# Mutating a minibinder against precorrin-4 C(11)-methyltransferase

The target is bacterial precorrin-4 C(11)-methyltransferase.

Target sequence: MSSTEKVIFVGAGPGDPELITVKGLKAINQADLIIYAGSLVPPELFEHSKARDVIDSSNLTLEQTNEMMVKAFGQGRSVVRVHTGDPSIFGTIHEQTRLLSKQGIPFEIIPGVTSAFAAAARANISFTLPEVSQTLIITRSSGRTKVPQDQSLTRLASTGSSMAVYLSAGLAKKVQADLLEGGMKEDTKVIIGWKIGWDGEEIIETNLKDLAQTVENRKIKGQAVFLILPSGDNEKRSKLYDPCFSHGFRKNDTY

Starting binder sequence: GGKVEMEVELEEFPDLKIHMELERKDLEGGGVKYVFRFKVHRKDDPDKELHFQYLYWAKKSTPKILKEATEDVLERLKDDLRIIFGN

Predicted complex (target, then binder):
């Protein structure tokens, strides 16, 4: 296994060091240069690292980070770039890999546990429920970063799908208003995953009509994902649990 | 060992405040690992702090080796600061 043949991007998970993948941790432990976003990645991940250089990119530009990686790679050093959660979810992975590709530098992306999945596990919920929703939408509200009009929360709400809304703690009023405008019920269950994987982690149950007020009352400014759950309960059974369907067909049939 | 903290001034970067923490760790198989941690910010922008960590391994700890480790690490820091600040 040669970590000098490509730049390795690692999804670190939402914060809990134990939610990193085995492959991701191995890559970190074999790296000579580690670049990570400091406030979003726990330093405990680097406890057994032998990296000569560990750089916090929180206050660096994409171009500065790319230059550091390219220089180290050209020196024959193993380079690991650590991202919170999963690199494919609302990060800059496309821009970073495009720059590396233009420079002829191969790369590998190791996935991570995105915060919505960690929040769902902590809340004991499922995004999919037979006959309710077989779709999970991962999205964000339009703020400083624009969202395409056809992907607005209002339009997405009309699908009746489960949703994970990222990067919107400061936009809770807009999220609530847009989803209601799109036809979601006021009593739609909402789970707020706050600081998932970190000290002070909270799972907060509320409903759509109270979302903005809940965020304001709790003074949630960031590190929150909103899980929007149509129907709001798990009382419906899958066909696999139906006694007539799951085993022996029609066990309780009366004649 | 304990940790040593100090402010560092680099002539190449007169506009930066640089804080260094040095920690020595003895290794079970013999030898030593020096851990250098830097907090760096522009004097006119103290809220945007940069963080760097550099390791240096040696077979033993002597004043001469510590001096060599410090010089090596400061060159690595300067290389990174040149990328960031364009010097």
């Amino acid at each position: 296994m040669s970590s000098t043949e490509k730049v390795i991007f690692v999804g670190a998970g939402p914060g809990d060091p134990e939610l990193i993948t085995v492959k991701g941790l191995k890559a970190i432990n074999q790296a000579d240069l580690i670049i990570y976003a400091g406030s979003l990645v726990p330093p405990e991940l680097f406890e057994h690292s032998k990296a000569r250089d560990v750089i916090d990119s929180s206050n660096l530009t994409l171009e500065q980070t790319n230059e550091m990686m390219v220089k180290a790679f050209g020196q024959g050093r193993s380079v690991v770039r650590v991202h919170t959660g999963d690199p494919s979810i609302f990060g800059t992975i496309h821009e970073q890999t495009r720059l590396l590709s233009k420079q002829g530098i191969p790369f590998e992306i190791i996935p991570g546990v995105t915060s919505a999945f960690a929040a769902a596990a902590r809340a004991n919920i499922s995004f999919t429920l037979p006959e309710v929703s077989q779709t999970l939408i991962i999205t964000r509200s339009s703020g400083r970063t624009k969202v395409p009009q056809d992907q607005s929360l209002t339009r997405l709400a009309s699908t009746g799908s489960s949703m994970a809304v990222y990067l919107s703690a400061g936009l809770a009023k807009k999220v609530q208003a847009d989803l209601l405008e799109g036809g979601m019920k006021e009593d739609t269950k909402v789970i707020i995953g706050w600081k998932i994987g970190w000290d002070g982690e909270e799972i907060i149950e509320t409903n759509l009509k109270d979302l903005a007020q809940t965020v304001e009352n709790r003074k949630i400014k960031g590190q929150a994902v909103f899980l929007i759950l149509p129907s709001g309960d798990n009382e419906k059974r899958s066909k696999l649990y139906d006694p007539c369907f799951s085993h022996g067909f029609r066990k309780n049939d009366t004649y | 060992g304990g940790k040593v903290e100090m402010e560092v001034e680099l002539e190449e970067f007169p506009d930066l405040k640089i804080h260094m923490e040095l920690e020595r760790k003895d290794l079970e198989g013999g030898g030593v690992k020096y851990v250098f941690r830097f907090k760096v910010h522009r004097k006119d922008d103290p809220d945007k702090e940069l963080h760097f960590q550099y390791l240096y391994w040696a077979k033993k700890s002597t004043p001469k080796i510590l001096k060599e480790a410090t010089e090596d690490v400061l060159e690595r820091l300067k290389d990174d600061l040149r990328i960031i600040f364009g010097n």

All structures and changes in binding described here come from computation, not from measurement.

## Variant 1: I84->M

The starting design is the first template, the best design so far, against which a mutation is judged. In its helix, I84 rests against target L60 and M68 and makes a backbone hydrogen bond to Q64. With methionine here, predicted binding is much weaker. The model cannot place this variant reliably, so its contacts are unknown. A long, flexible side chain may suit this hydrophobic patch less well than compact isoleucine.

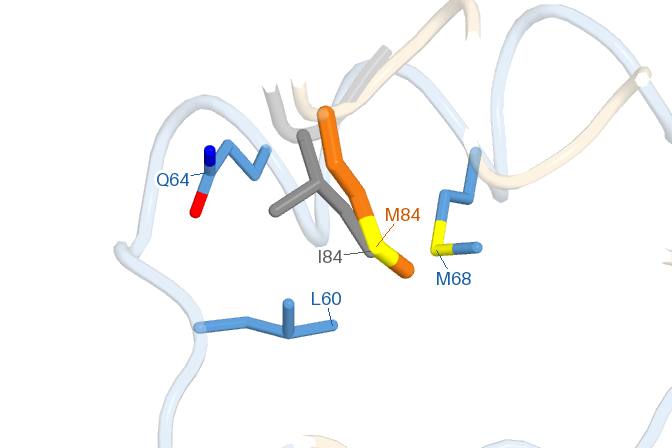
Binder I84->M, with the old side chain in gray, the new one in orange, and target L60, Q64 and M68 in blue. Here and below, any dashes link polar atoms that lie close in one sampled model; some don't hold up in repeat predictions, and the text doesn't count them.

## Variant 2: H51->S

On binder strand 4, H51 pairs its backbone with that of target D56 and also packs against that residue. Serine is predicted to be neutral. The packing goes but the hydrogen bond stays, suggesting that the ring adds little. The template keeps H51.

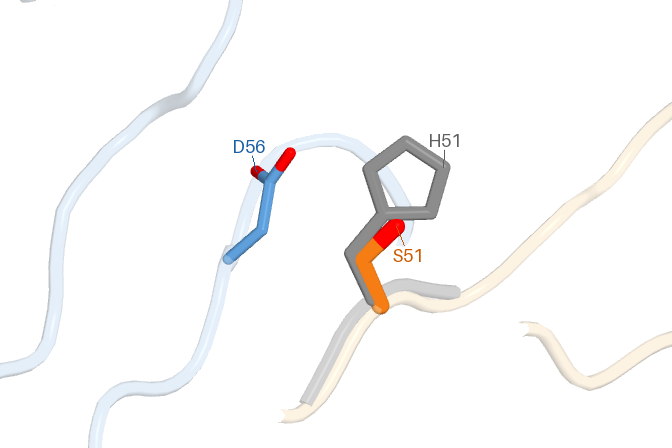
Binder H51->S beside target D56.

## Variant 3: D80->I

D80, in the binder helix, lies near another negative charge, target D53. The isoleucine variant is expected to be a far weaker binder. It removes the like-charge pairing and packs against target I55 and M68, both seemingly helpful, so the contacts do not explain the loss.

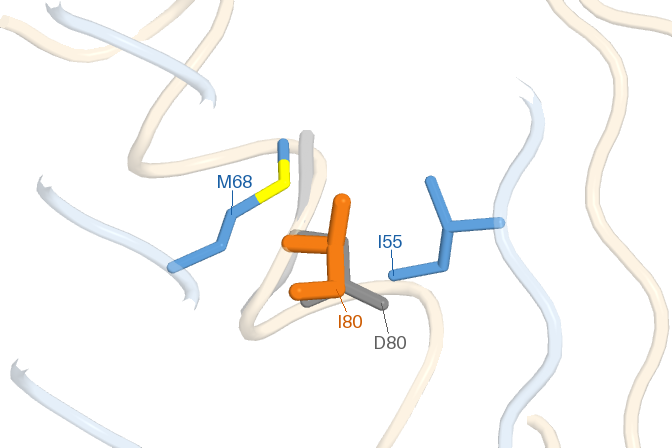
Binder D80->I with target I55 and M68.

## Variant 4: D80->R

Arginine at the same position reverses the charge next to target D53. By the model, this variant is much less likely to bind, and no dependable arrangement of the complex emerges. Arginine may be too long for the space, whatever its charge offers.

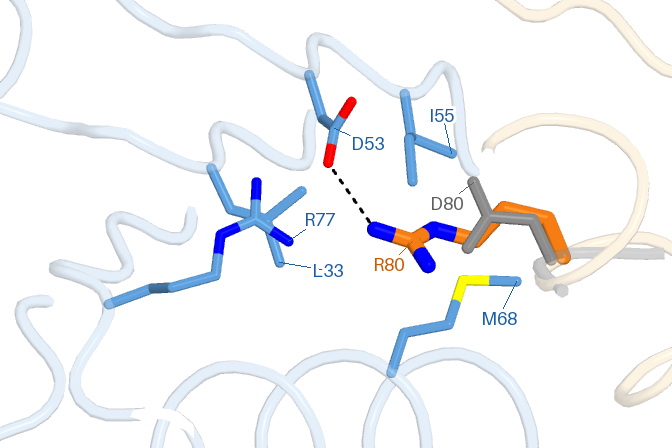
Binder D80->R among target L33, D53, I55, M68 and R77.

## Variant 5: Q53->E

Binder Q53, on strand 4, shares a backbone hydrogen bond with target V54. Glutamate is expected to enhance affinity. That bond persists, while binder H51 stops packing on target D56, and neither observation accounts for the gain. E53 is carried forward in the new template.

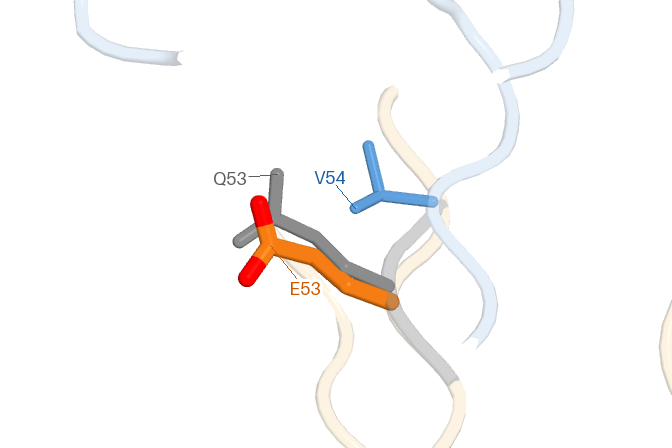
Binder Q53->E next to target V54.

## Variant 6: R76->F

From the binder helix, R76 forms a salt bridge with target D53 and a hydrogen bond to the backbone of target R52, despite the two arginines' like charges. Phenylalanine is predicted to be strongly deleterious, leaving the binding mode uncertain. Its ring can supply neither polar interaction, which probably explains the loss.

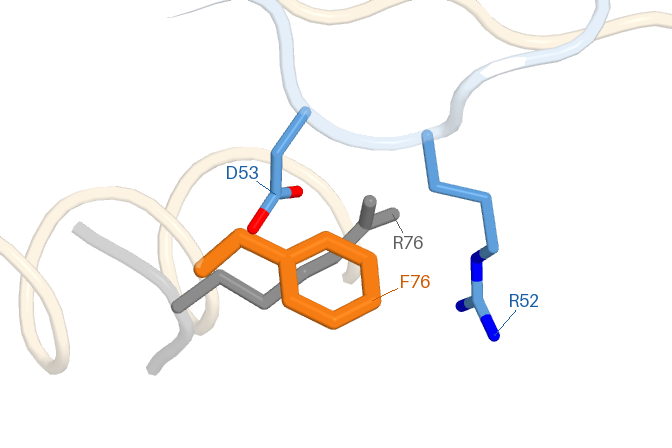
Binder R76->F with target R52 and D53.

## Variant 7: L55->D

L55 on binder strand 4 pairs backbone to backbone with target R52. Predicted binding is far weaker with aspartate. The pairing survives and binder R76 now packs against target R52, but binder I83 loses touch with target Q64. A carboxylate may be poorly tolerated near the backbone carbonyl oxygens of the adjoining target loop.

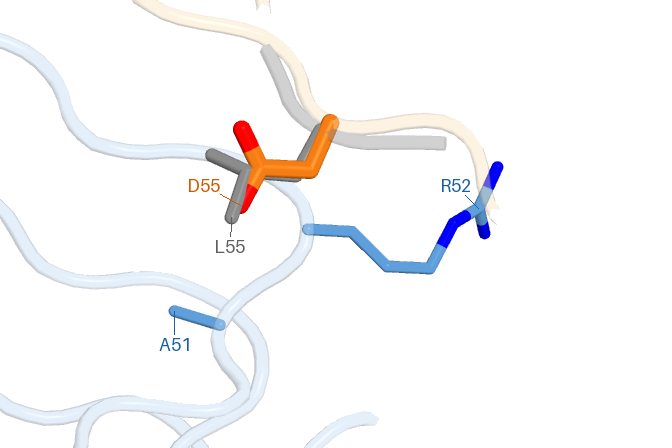
Binder L55->D near target A51 and R52.

## Variant 8: I84->L

Leucine shifts the branch point of binder I84, the helix residue lying against target L60 and M68. This mutation is expected to reduce affinity. L84 keeps both contacts and the backbone bond to target Q64, and packs on Q64 as binder I83 loses that contact. Binder L50, E53 and R76 also gain packing, so more contacts need not mean a better design. Together with the methionine result, this suggests a preference for isoleucine's shape.

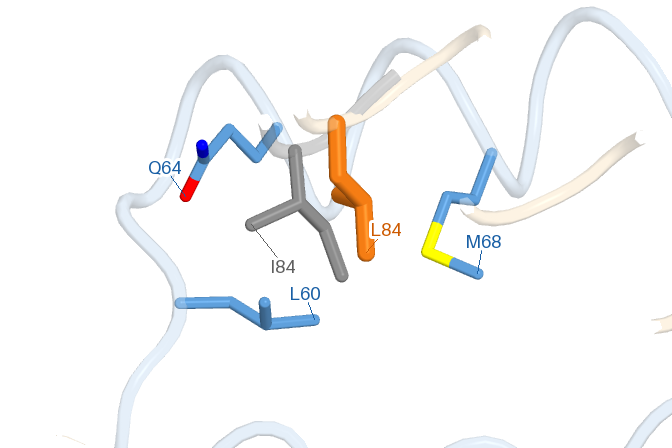
Binder I84->L against target L60, Q64 and M68.

## Variant 9: Y54->A

Binder Y54, on strand 4, leans on target D53. Trimmed to alanine, the design is less likely to bind, by the model. A54 only grazes target R52 and D53. The lost aromatic surface is the likely cost, and a new contact between binder L50 and target L60 does not appear to repay it.

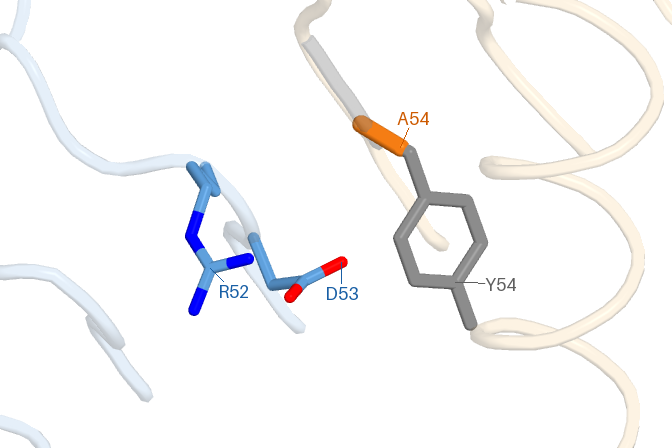
Binder Y54->A beside target R52 and D53.

## Variant 10: K48->Y

In the binder loop before strand 4, K48 lies against target N59. The tyrosine variant is expected to be a weaker binder. Y48 retains the packing and adds a hydrogen bond to the N59 backbone, so the contacts leave this result unexplained.

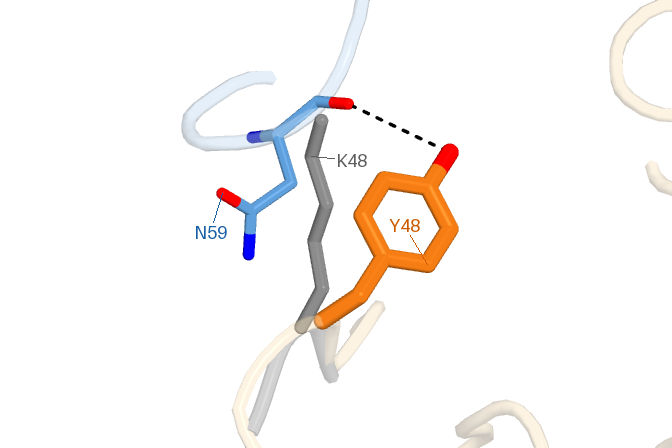
Binder K48->Y with target N59.

## Variant 11: L50->T

L50, on binder strand 4, also contacts target N59. Threonine is predicted to be deleterious. It packs against target L60 instead, perhaps because the shorter side chain cannot cover N59 as leucine does.

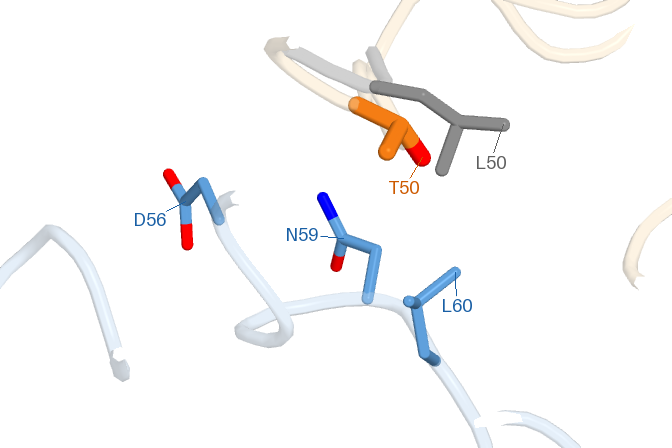
Binder L50->T near target D56, N59 and L60.

## Variant 12: E49->D

Binder loop residue E49 hydrogen-bonds to target N59 through its backbone. Shortening it to aspartate leaves predicted binding essentially unchanged. The bond and the charge both remain, which may be why the swap is tolerated even though binder I83 loses contact with target Q64. E49 stays in the template.

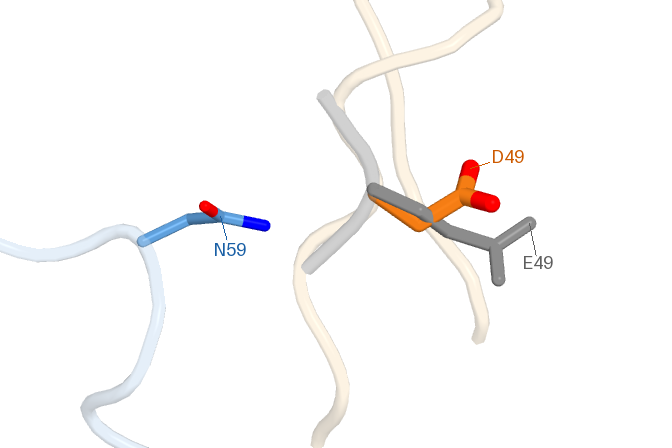
Binder E49->D next to target N59.

## Variant 13: L50->A

Alanine removes most of the side chain that binder L50 sets against target N59. Predicted binding is weaker. A50 makes only glancing contact with target L60, although binder H51 and E53 gain packing on target D56 and V54, respectively. As with threonine, leucine's reach and nonpolar bulk seem to be missed.

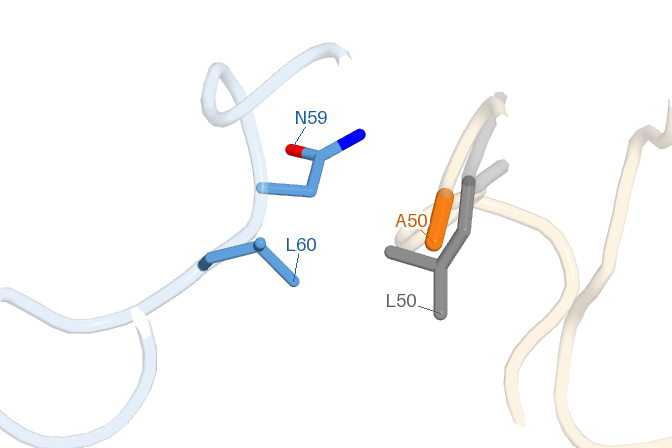
Binder L50->A with target N59 and L60.

## Variant 14: I83->N

In the template, binder helix residue I83 sits against Q64, E67 and M68 of a target helix. Asparagine is expected to reduce affinity sharply, and the model finds no trustworthy placement for the binder. Burying a polar amide against methionine and the aliphatic parts of its neighbors is probably costly.

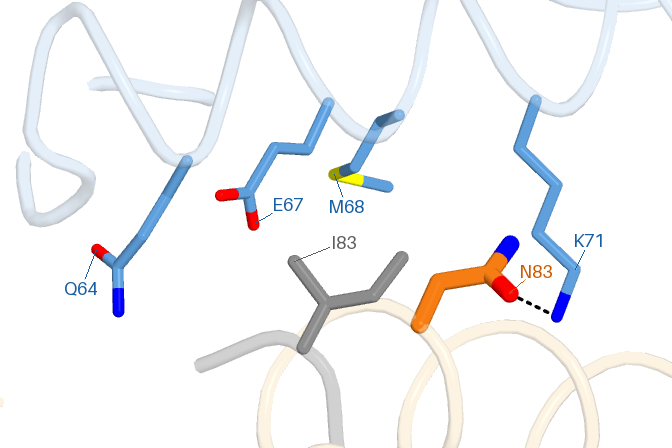
Binder I83->N facing target Q64, E67, M68 and K71.

## Variant 15: D80->H

In the current template, binder D80 only brushes target I55 and M68. Histidine is predicted to be beneficial. H80 packs against both of them and against target D53. Its flat, polar ring may fit this boundary between charged and hydrophobic surface better than branched isoleucine or long arginine, although those were tried before Q53->E. H80 joins E53 in the template.

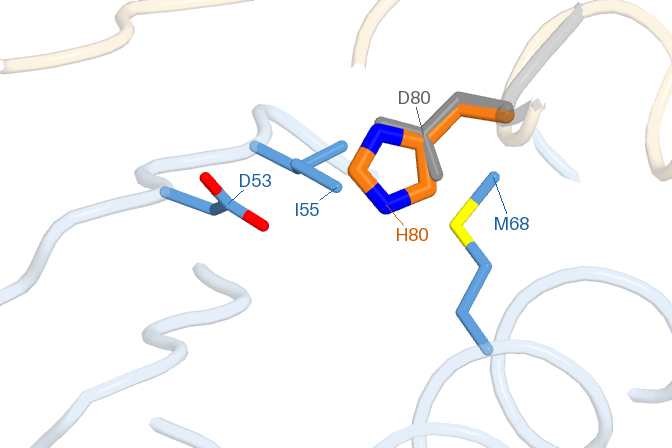
Binder D80->H with target D53, I55 and M68.

## Variant 16: L55->R

Arginine replaces binder L55, whose contact is the strand's backbone pairing with target R52. The variant is expected to be a stronger binder. R55 keeps the pairing and adds hydrogen bonds to the backbones of target F46 and S49. Binder W57 gains packing on target A51 and R52, and binder R76 on R52. Carbonyl oxygens welcome a positive hydrogen-bond donor, which could explain both this gain and the loss with aspartate. R55 enters the template.

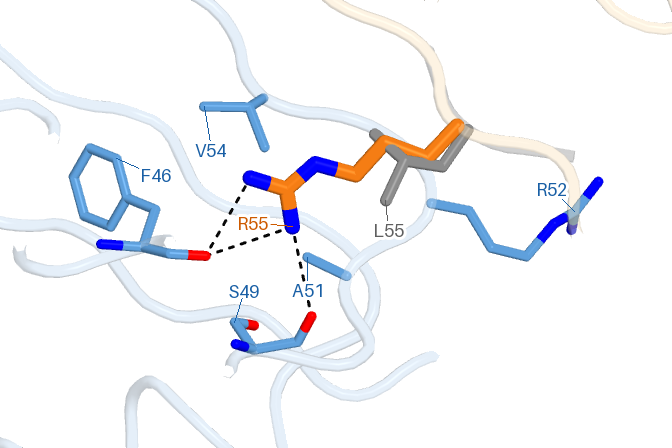
Binder L55->R among target F46, S49, A51, R52 and V54.

## Variant 17: H51->N

Binder H51 now meets target D56 only through their backbone hydrogen bond. With asparagine, the design is about as likely to bind, by the model. The bond remains, as it does with serine, again suggesting that the main chain does the work. The template retains histidine.

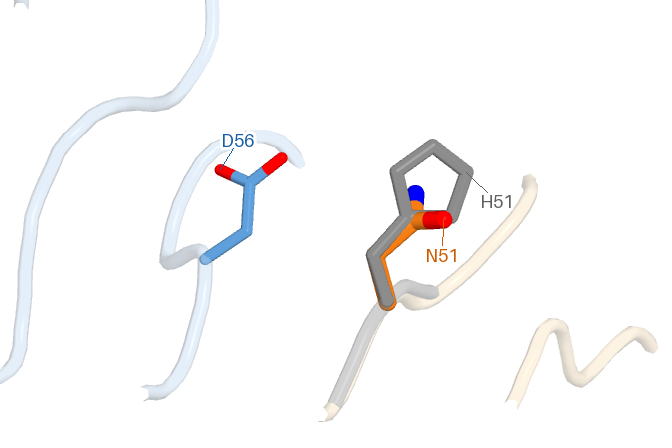
Binder H51->N beside target D56.

## The final design: Q53->E, L55->R and D80->H

The best design carries these three mutations. Its predicted binding is much stronger than that of the starting design, and its interface is modelled with confidence.

Final binder sequence: GGKVEMEVELEEFPDLKIHMELERKDLEGGGVKYVFRFKVHRKDDPDKELHFEYRYWAKKSTPKILKEATEDVLERLKDHLRIIFGN

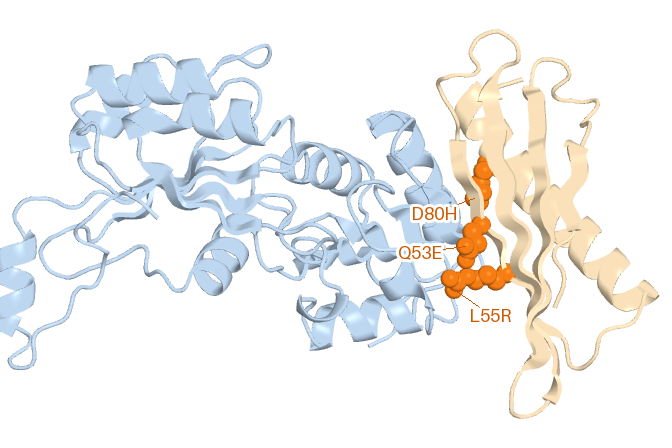
The whole final complex, with the target in pale blue, the binder in pale orange, and side chains that differ from the start as orange spheres.

## What this target wants from a binder

The predictions favor a binder strand that pairs with the target's backbone, joining binder positions 51, 53 and 55 to target D56, V54 and R52. Position 51 tolerates smaller polar residues, and 53 does better with glutamate than glutamine. Position 55 favors arginine, which reaches the target backbone at F46 and S49, and strongly disfavors aspartate. Binder L50 and Y54 are best left large enough to cover target N59 and D53. In the preceding loop, lysine is preferred to tyrosine at 48, and either acidic residue serves at 49.

On the binder helix, the model favors arginine at 76 for its polar bonds to target R52 and D53, and the final complex also shows a salt bridge from binder D72 to target R52. Histidine is the best residue tried at 80, while isoleucines at 83 and 84 cover the patch around target M68. The predictions argue against phenylalanine at 76, isoleucine or arginine at 80, a polar amide at 83, and even conservative hydrophobic swaps at 84.